Substitutions in a minibinder against a Pseudonocardiaceae glyoxalase

The target is a glyoxalase from Pseudonocardiaceae, with the sequence: MTAEPAPTVWPALRYTDAPAALRFLVDVIGFREALVVPDDGGDIVHAELRWPEGGAVMLGSLRHTEGVHDEASPGTGVVYVVTDRVDDLYATVRSAGVEVTRELEDTDYGSHTFSMRDAEGNQWTFGTYRGAA

The starting minibinder has the sequence: HTAPPGFRRWTFRVTVEEPDARLSVERALATPRDYLYHMRDAVEVRIASIEQIGKDGDFATFNIIAFALLR

Folding the sequences together gives this model.
Amino acid sequence: MTAEPAPTVWPALRYTDAPAALRFLVDVIGFREALVVPDDGGDIVHAELRWPEGGAVMLGSLRHTEGVHDEASPGTGVVYVVTDRVDDLYATVRSAGVEVTRELEDTDYGSHTFSMRDAEGNQWTFGTYRGAA
Amino acid sequence: HTAPPGFRRWTFRVTVEEPDARLSVERALATPRDYLYHMRDAVEVRIASIEQIGKDGDFATFNIIAFALLR
């Protein structure tokens, strides 16, 4: 394992069904939950997810994120995730019936990549491109 | 676990890397921050219990009950 600083940039996503989003991101996509704060009814007040290869996102339900994220609409997020396991993840996404918005491909800039849309419309791209050296 | 007068009870779970798991949780909760939306106005936080409920590799998951004194 190379040296790895704690995440300092956190995409923040709002969901109408945050419990379902949490289960999907953890169980299907492979995020690791780091913190989950439920309310009394089982909705998600706040959750923090770590990507096993580095990085993190946070999420919460609409009613628990009012005034925090300036009323951003759910389903408007766009996230790029670096991974070396693109083929395995693509197969998992396909078999789970998730909407694939860009089929698995190799790009001109050297990424092995695909894109999907989660149940609420956020766009997720997974690829091997790690940014310019 | 019953909160002291003026405190609100919170239950949540965290997953942390094993070697410092309990200490990391205690430090995070002793310094209330805006990123914990329900505790962002807390003046004081007391940990009532930390119970390990799972382990996956080097990561341990804890169920935590805490009391927060809110402004």
């Amino acid at each position: 394992m190379t040296a790895e600083p704690a995440p300092t940039v956190w995409p923040a996503l709002r969901y109408t069904d945050a419990p379902a989003a949490l289960r999907f991101l953890v169980d299907v996509i492979g995020f690791r939950e780091a913190l989950v704060v439920p309310d009394d009814g089982g909705d998600i007040v706040h959750a923090e997810l770590r990507w096993p290869e580095g990085g993190a996102v946070m999420l919460g339900s609409l009613r628990h994120t009012e005034g925090v994220h300036d009323e951003a609409s759910p389903g408007t997020g766009v996230v790029y995730v670096v991974t070396d396991r693109v083929d395995d993840l693509y197969a998992t996404v396909r078999s789970a019936g998730v909407e694939v918005t860009r089929e698995l491909e190799d790009t001109d800039y050297g990424s092995h990549t695909f894109s999907m849309r989660d149940a609420e419309g956020n766009q997720w791209t997974f690829g091997t491109y790690r940014g310019a050296a | 676990h019953t909160a002291p007068p003026g405190f609100r009870r919170w239950t949540f779970r965290v997953t942390v890397e094993e070697p410092d798991a309990r200490l990391s949780v205690e430090r995070a909760l002793a310094t209330p921050r805006d990123y914990l939306y329900h505790m962002r106005d807390a003046v004081e936080v007391r940990i009532a219990s930390i119970e390990q409920i799972g382990k996956d590799g080097d990561f341990a998951t804890f169920n935590i009950i805490a009391f927060a004194l809110l402004r």

Every structure here, and every gain, loss or tie in binding, is computed rather than measured.

For the Thr15→Leu variant, binding to the target probably deteriorates relative to the starting design, our baseline. Thr15 lies on the binder's first strand and forms a main-chain hydrogen bond with target Ala34. With leucine there, the binder cannot be placed reliably. The bond needs no particular side chain, so the cost may come from replacing a small, polar, strand-favoring residue with a larger one.

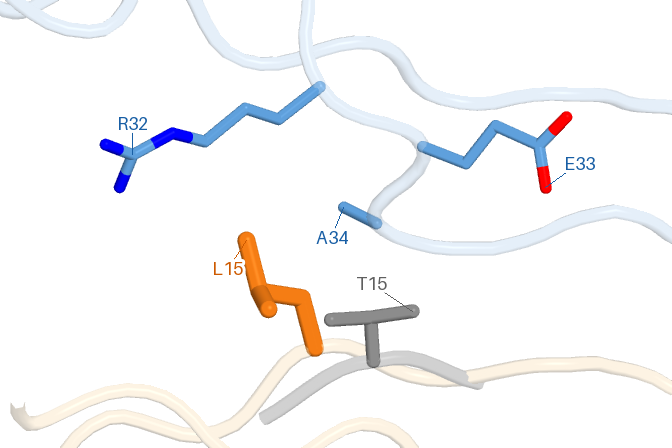
Thr15→Leu, with the old side chain in gray, the new one in orange, and target Arg32, Glu33 and Ala34 in blue. Throughout, dashed lines are the polar contacts of just the one model drawn; the text counts only contacts that most of the models share.

Now, when it comes to Thr15→Arg, predicted binding gets worse. No dependable complex emerges, so the fate of the bond to target Ala34 is unknown. Arginine is polar where leucine is greasy, which suggests that polarity alone does not satisfy this position.

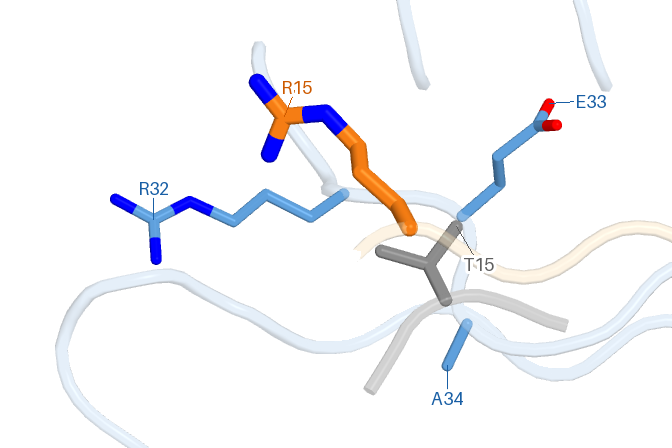
Thr15→Arg beside target Arg32, Glu33 and Ala34.

Should the binder carry Thr11→Val and Arg13→Gln, its affinity for the target is expected to fall. Both sit on the first strand. Thr11 only grazes target Pro38, whereas Arg13 forms a salt bridge with target Glu33, lies against target Val36 and pairs with its backbone. The variant's placement is uncertain. Neutral glutamine cannot make the salt bridge, which is a plausible cause, though the valine may contribute.

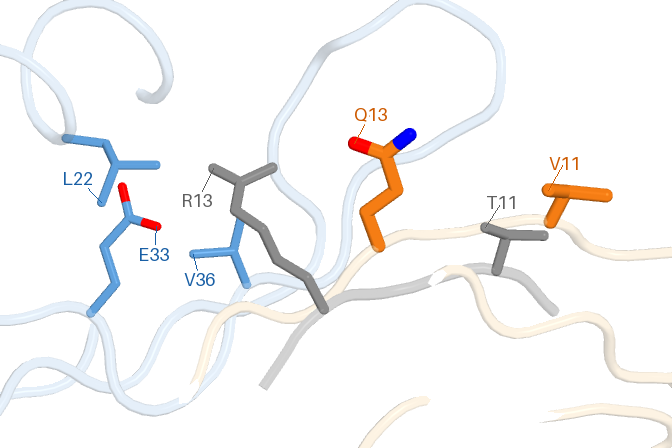
Arg13→Gln and Thr11→Val with target Leu22, Glu33 and Val36.

The computed verdict on Thr15→Ile with Arg40→Met is reduced binding. In the baseline, Thr15 pairs with target Ala34, while Arg40, on the binder's helix, makes no lasting contact. The variant finds no convincing docking position. Isoleucine keeps threonine's β-branch, so branching may not be enough, although the second substitution clouds that reading.

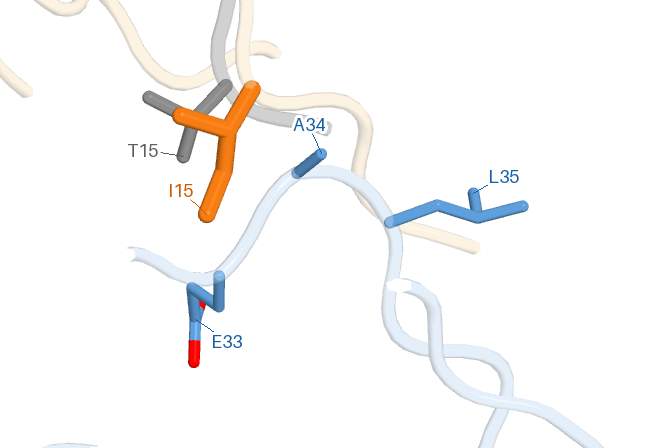
Thr15→Ile, superimposed on the earlier design's pose, with target Glu33, Ala34 and Leu35.

For the variant with Thr15→Trp and Tyr37→Met, binding probably deteriorates. Tyr37, on the binder's helix, only brushes target Val68, and the new complex is too uncertain to follow either that contact or the pairing with target Ala34. Extra bulk at binder position 15 is again a reasonable suspect.

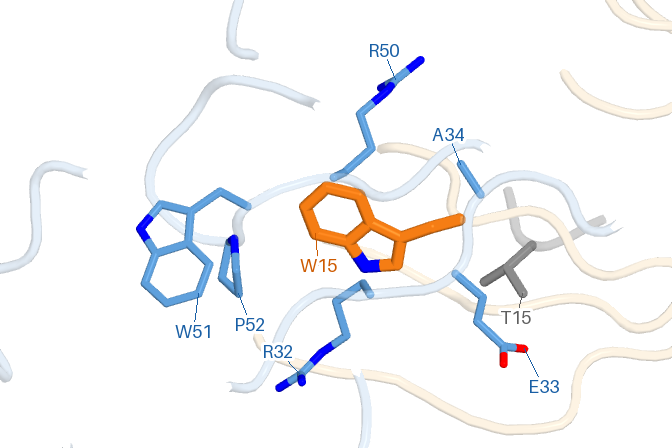
Thr15→Trp among target Arg32, Glu33, Ala34, Arg50, Trp51 and Pro52.

When it comes to Phe12→Ile, Tyr35→His and Phe59→Asp together, modelled binding gets worse. Phe12, on the first strand, rests on target Leu35 and Val37, and Phe59, on the third, rests on target Arg32. The binder's helical Tyr35 has no stable partner. Removing both phenylalanine rings may give up too much packing surface, but without a trustworthy complex the blame cannot be divided.

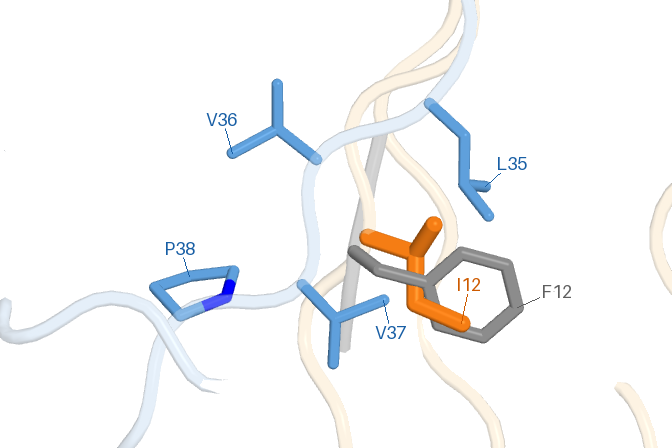
Phe12→Ile with target Leu35, Val36, Val37 and Pro38.

Should the binder carry Phe59→Leu alone, its predicted affinity will hold roughly steady. Leucine might replace the ring's packing against target Arg32, but the variant's binding mode is unresolved, so this is weak evidence of tolerance. The starting design remains the baseline.

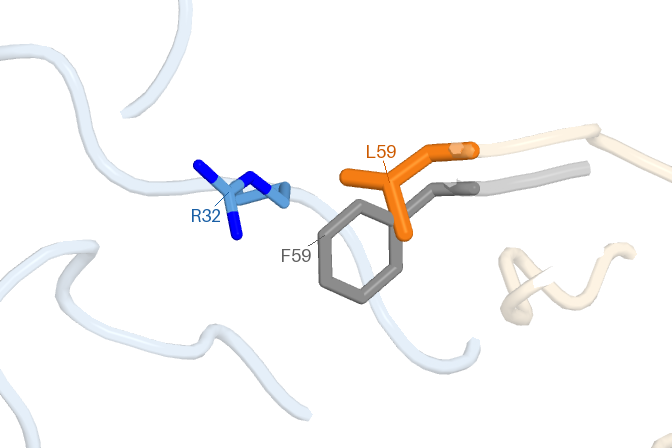
Phe59→Leu beside target Arg32.

The verdict on Arg9→Lys, Ser24→Ala and Arg40→Gln is improved binding in the prediction. Position 9 is on the first strand, the others are on the helix, and none holds a contact with the target before or after. The binder shifts, however. Its Tyr35 now meets target His46 and Val68, its Leu36 leaves target Leu35, and its Arg27 comes near the like-charged target Arg50. Alanine may stabilize the helix, but no single substitution can be credited. All three enter the baseline.

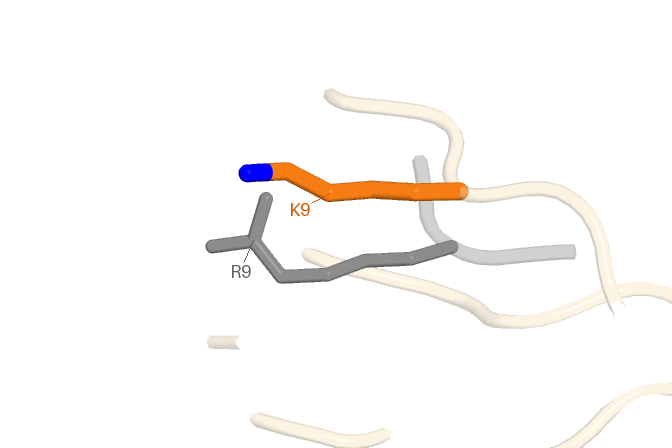
Arg9→Lys, with no target residue near enough to draw.

For the Ala21→Pro variant, binding probably improves, and by a large margin. Neither residue engages the target from this helix position, yet the binder moves again. Its Tyr35 trades target Val68 for Val37, its Trp10 leaves target Val45, and its Arg27 draws away from target Arg50. Proline restricts the backbone, and may favor a helix placement that eases charge repulsion and brings the tyrosine onto hydrophobic surface. Pro21 is carried forward.

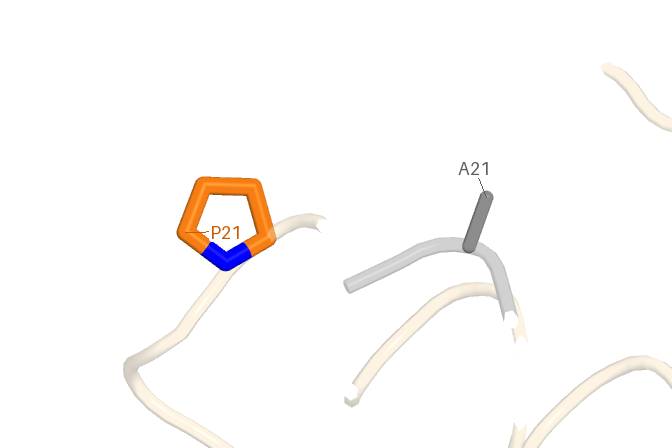
Ala21→Pro, with the old binder superimposed on the new pose and no target residue in drawing range.

Now, when it comes to Pro32→Val with Tyr35→Trp, predicted binding gets better. Where the binder's tyrosine touches target Val37 and His46, tryptophan also reaches target Leu35 and Val45, a largely nonpolar patch that suits a broad indole ring. Binder position 32 has no persistent contact either way, though removing a proline could relax the local helix backbone. Either substitution could be responsible, and both join the baseline.

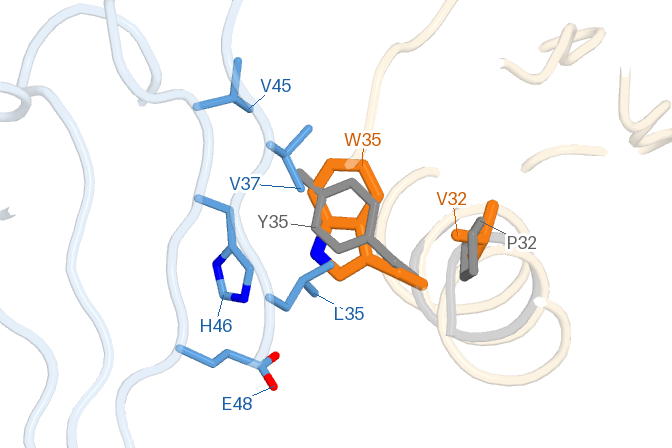
Tyr35→Trp and Pro32→Val with target Leu35, Val37, Val45, His46 and Glu48.

Should the binder carry Thr11→Tyr, its affinity is predicted to fall sharply. Threonine skims target Val36, Val37 and Pro38, and tyrosine skims only the latter two, so the large ring adds no real packing. Elsewhere, binder Phe59 comes off target Arg32. That hints at a wider disturbance, but the local contacts do not explain so large a loss.

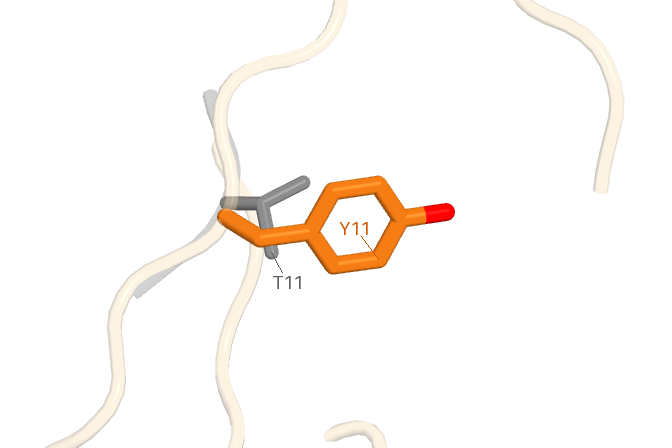
Thr11→Tyr, with no target residue close enough to show.

The computed verdict on Phe12→Trp is greatly reduced binding. In this baseline Phe12 sits against target Val37, and tryptophan keeps that contact while adding target Leu35. The contacts alone do not account for the result. Perhaps the larger ring fits poorly where the binder's strand meets the target's.

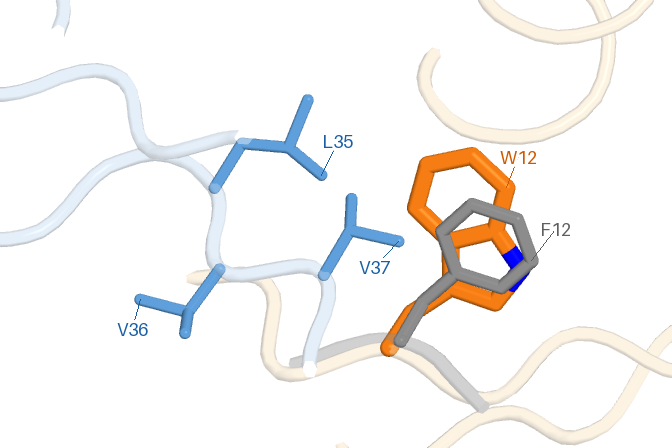
Phe12→Trp with target Leu35, Val36 and Val37.

For the variant with Arg13→Lys and Gln40→Asn, binding probably deteriorates. Lysine preserves the salt bridge to target Glu33 and the main-chain bond to target Val36, but loses arginine's packing against that valine. Binder position 40 still has no regular partner. Charge may therefore be only part of what Arg13 supplies, although an effect of asparagine on the helix cannot be excluded.

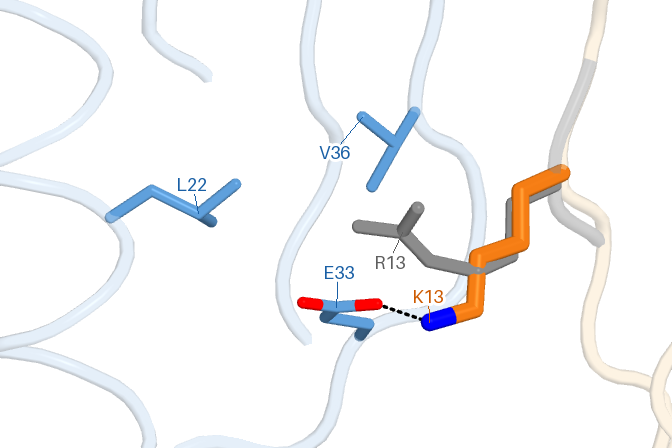
Arg13→Lys with target Leu22, Glu33 and Val36.

When it comes to Met39→Phe, modelled binding gets much worse. Neither side chain at this helix position makes a sustained contact with the target. Elsewhere, binder Trp10 gains target Val45, and target Arg32 exchanges its packing with binder Phe59 for a salt bridge with binder Glu17. The effect looks indirect, possibly because a rigid ring disturbs the binder's own packing.

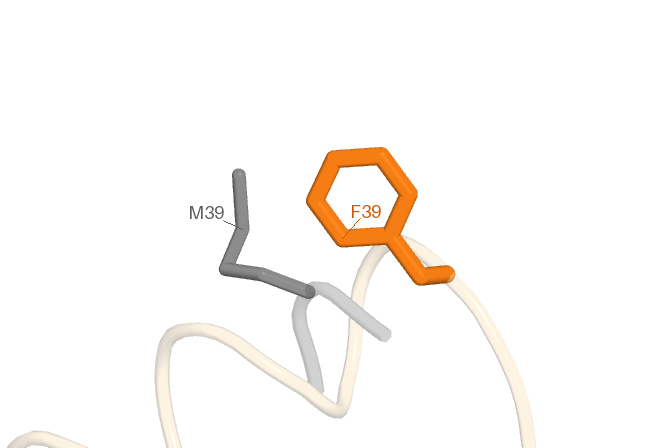
Met39→Phe, with the old binder superimposed on the new pose and no target residue near enough to draw.

Should the binder carry Thr31→Val and Trp35→Tyr, its affinity is expected to stay about level. On the helix, valine leans on target Leu35 just as threonine does. Tyrosine keeps target Leu35, Val37 and His46 but misses Val45, while binder Thr15 gains a hydrogen bond to the backbone of target Glu33. Either aromatic seems workable, unless the valine is offsetting a loss. The baseline keeps Thr31 and Trp35.

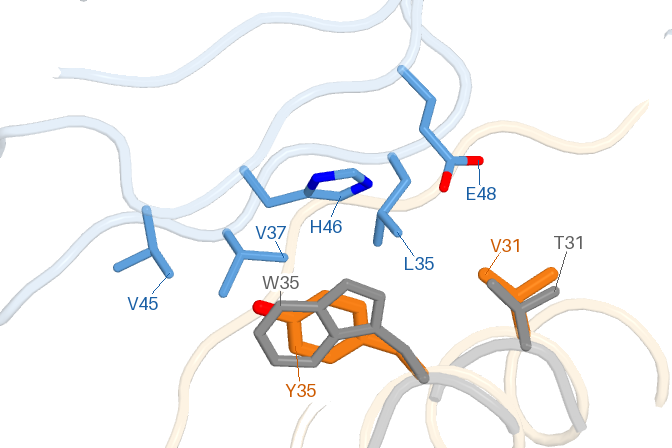
Trp35→Tyr and Thr31→Val with target Leu35, Val37, Val45, His46 and Glu48.

The predicted verdict on Phe12→Leu, Val14→Leu and Thr15→Ile is much weaker binding. Leu12 retains target Val37 and adds Leu35. Leu14 also presses on target Leu35, which valine only grazes, and Ile15 adds packing against target Glu33 while keeping the backbone bond to Ala34. Meanwhile, on the helix, Thr31 loses target Leu35 and Trp35 loses target Val45. The remodelled strand may gain its contacts at the helix's expense.

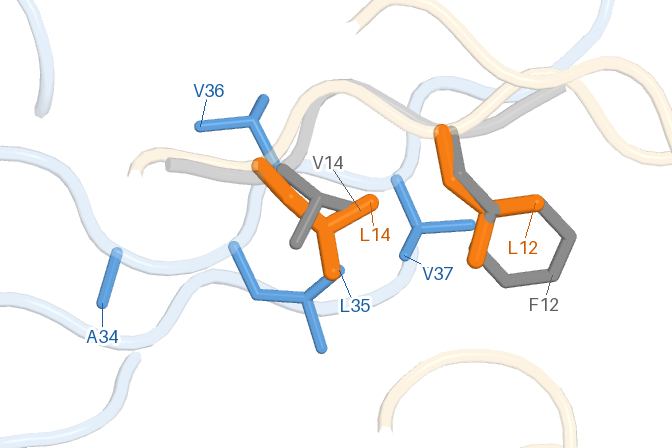
Phe12→Leu and Val14→Leu with target Ala34, Leu35, Val36 and Val37.

For the Arg13→Met variant, binding probably deteriorates. The main-chain bond to target Val36 survives, but the packing on that valine and the salt bridge to target Glu33 both go. A new hydrogen bond from binder Thr15 to the Glu33 backbone apparently does not compensate. Together with the glutamine and lysine variants, this single substitution suggests that both arginine's charge and its shape matter.

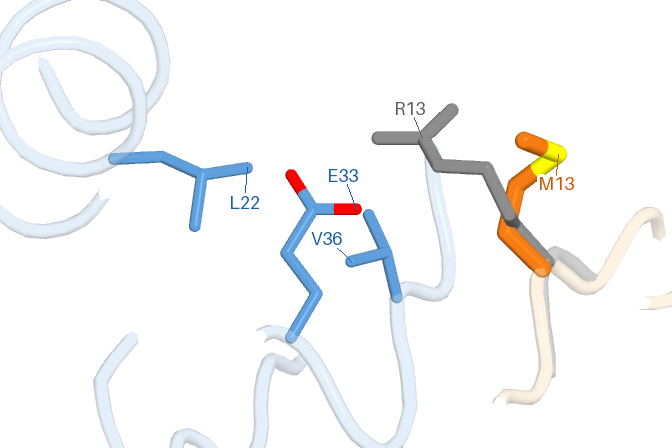
Arg13→Met with target Leu22, Glu33 and Val36.

Now, when it comes to Trp35→Thr with Met39→Ala, predicted binding gets far worse. Tryptophan spans target Leu35, Val37, Val45 and His46, whereas threonine scarcely reaches Leu35, and binder Thr31 loses that leucine too. Binder position 39 remains without a firm contact. Loss of the aromatic surface is the likeliest cause, though shortening the methionine may also loosen the binder's fold.

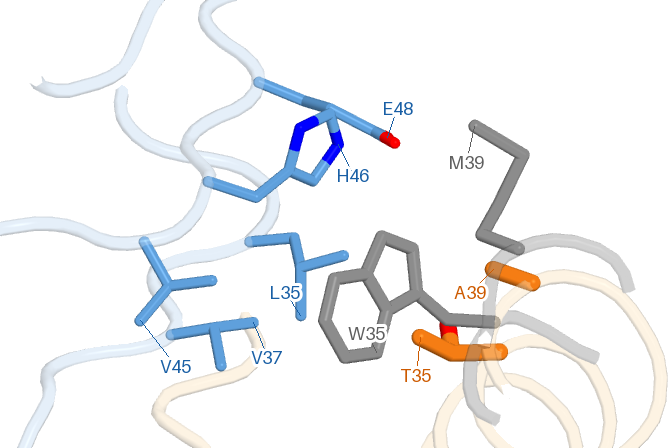
Trp35→Thr and Met39→Ala with target Leu35, Val37, Val45, His46 and Glu48.

The best design overall carries Arg9→Lys, Ala21→Pro, Ser24→Ala, Pro32→Val, Tyr35→Trp and Arg40→Gln. It is predicted to bind far better than the starting design, and its interface is modelled with confidence.

Its sequence is: HTAPPGFRKWTFRVTVEEPDPRLAVERALATVRDWLYHMQDAVEVRIASIEQIGKDGDFATFNIIAFALLR

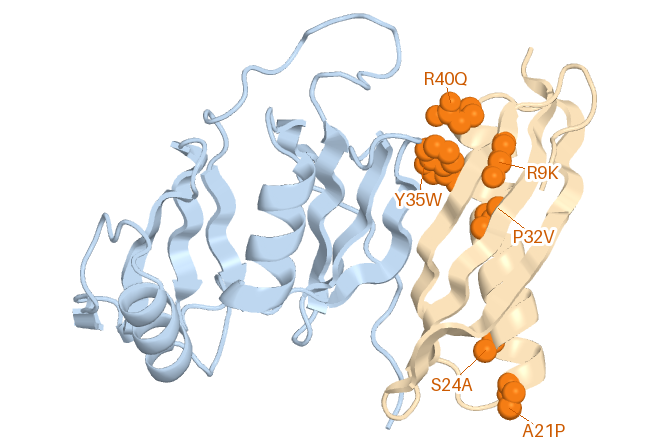
The whole final complex, with the target in pale blue, the binder in pale orange and the side chains that differ from the start as orange spheres.

The predictions favor a binder that pairs its first strand with the target's strand, through main-chain bonds from binder positions 13 and 15 to target Val36 and Ala34. Among the residues tried, they prefer arginine at 13, which both bridges to target Glu33 and covers Val36, and a compact threonine at 15. Phenylalanine is preferred at 12, where it joins binder Trp10 against target Val37. Binder Phe59 lies against target Arg32, with only uncertain evidence that leucine can stand in.

On the helix, they favor a large aromatic at binder position 35 over target Leu35, Val37 and His46. Tryptophan extends to target Val45, although tyrosine does about as well in the company of Val31. A small β-branched residue at binder position 31 adds packing on target Leu35. Away from the contact surface, Pro21 brings a large predicted gain by itself, while Lys9, Ala24, Gln40 and Val32 are supported only as parts of combinations.

The predictions argue against tyrosine at binder position 11, tryptophan at 12, larger residues at 15 and phenylalanine at 39, and against replacing Arg13 or shrinking positions 35 and 39 together. Extra contacts on the strand are no assurance of better predicted binding, so each substitution is best judged by how the strand and helix sit on the target together.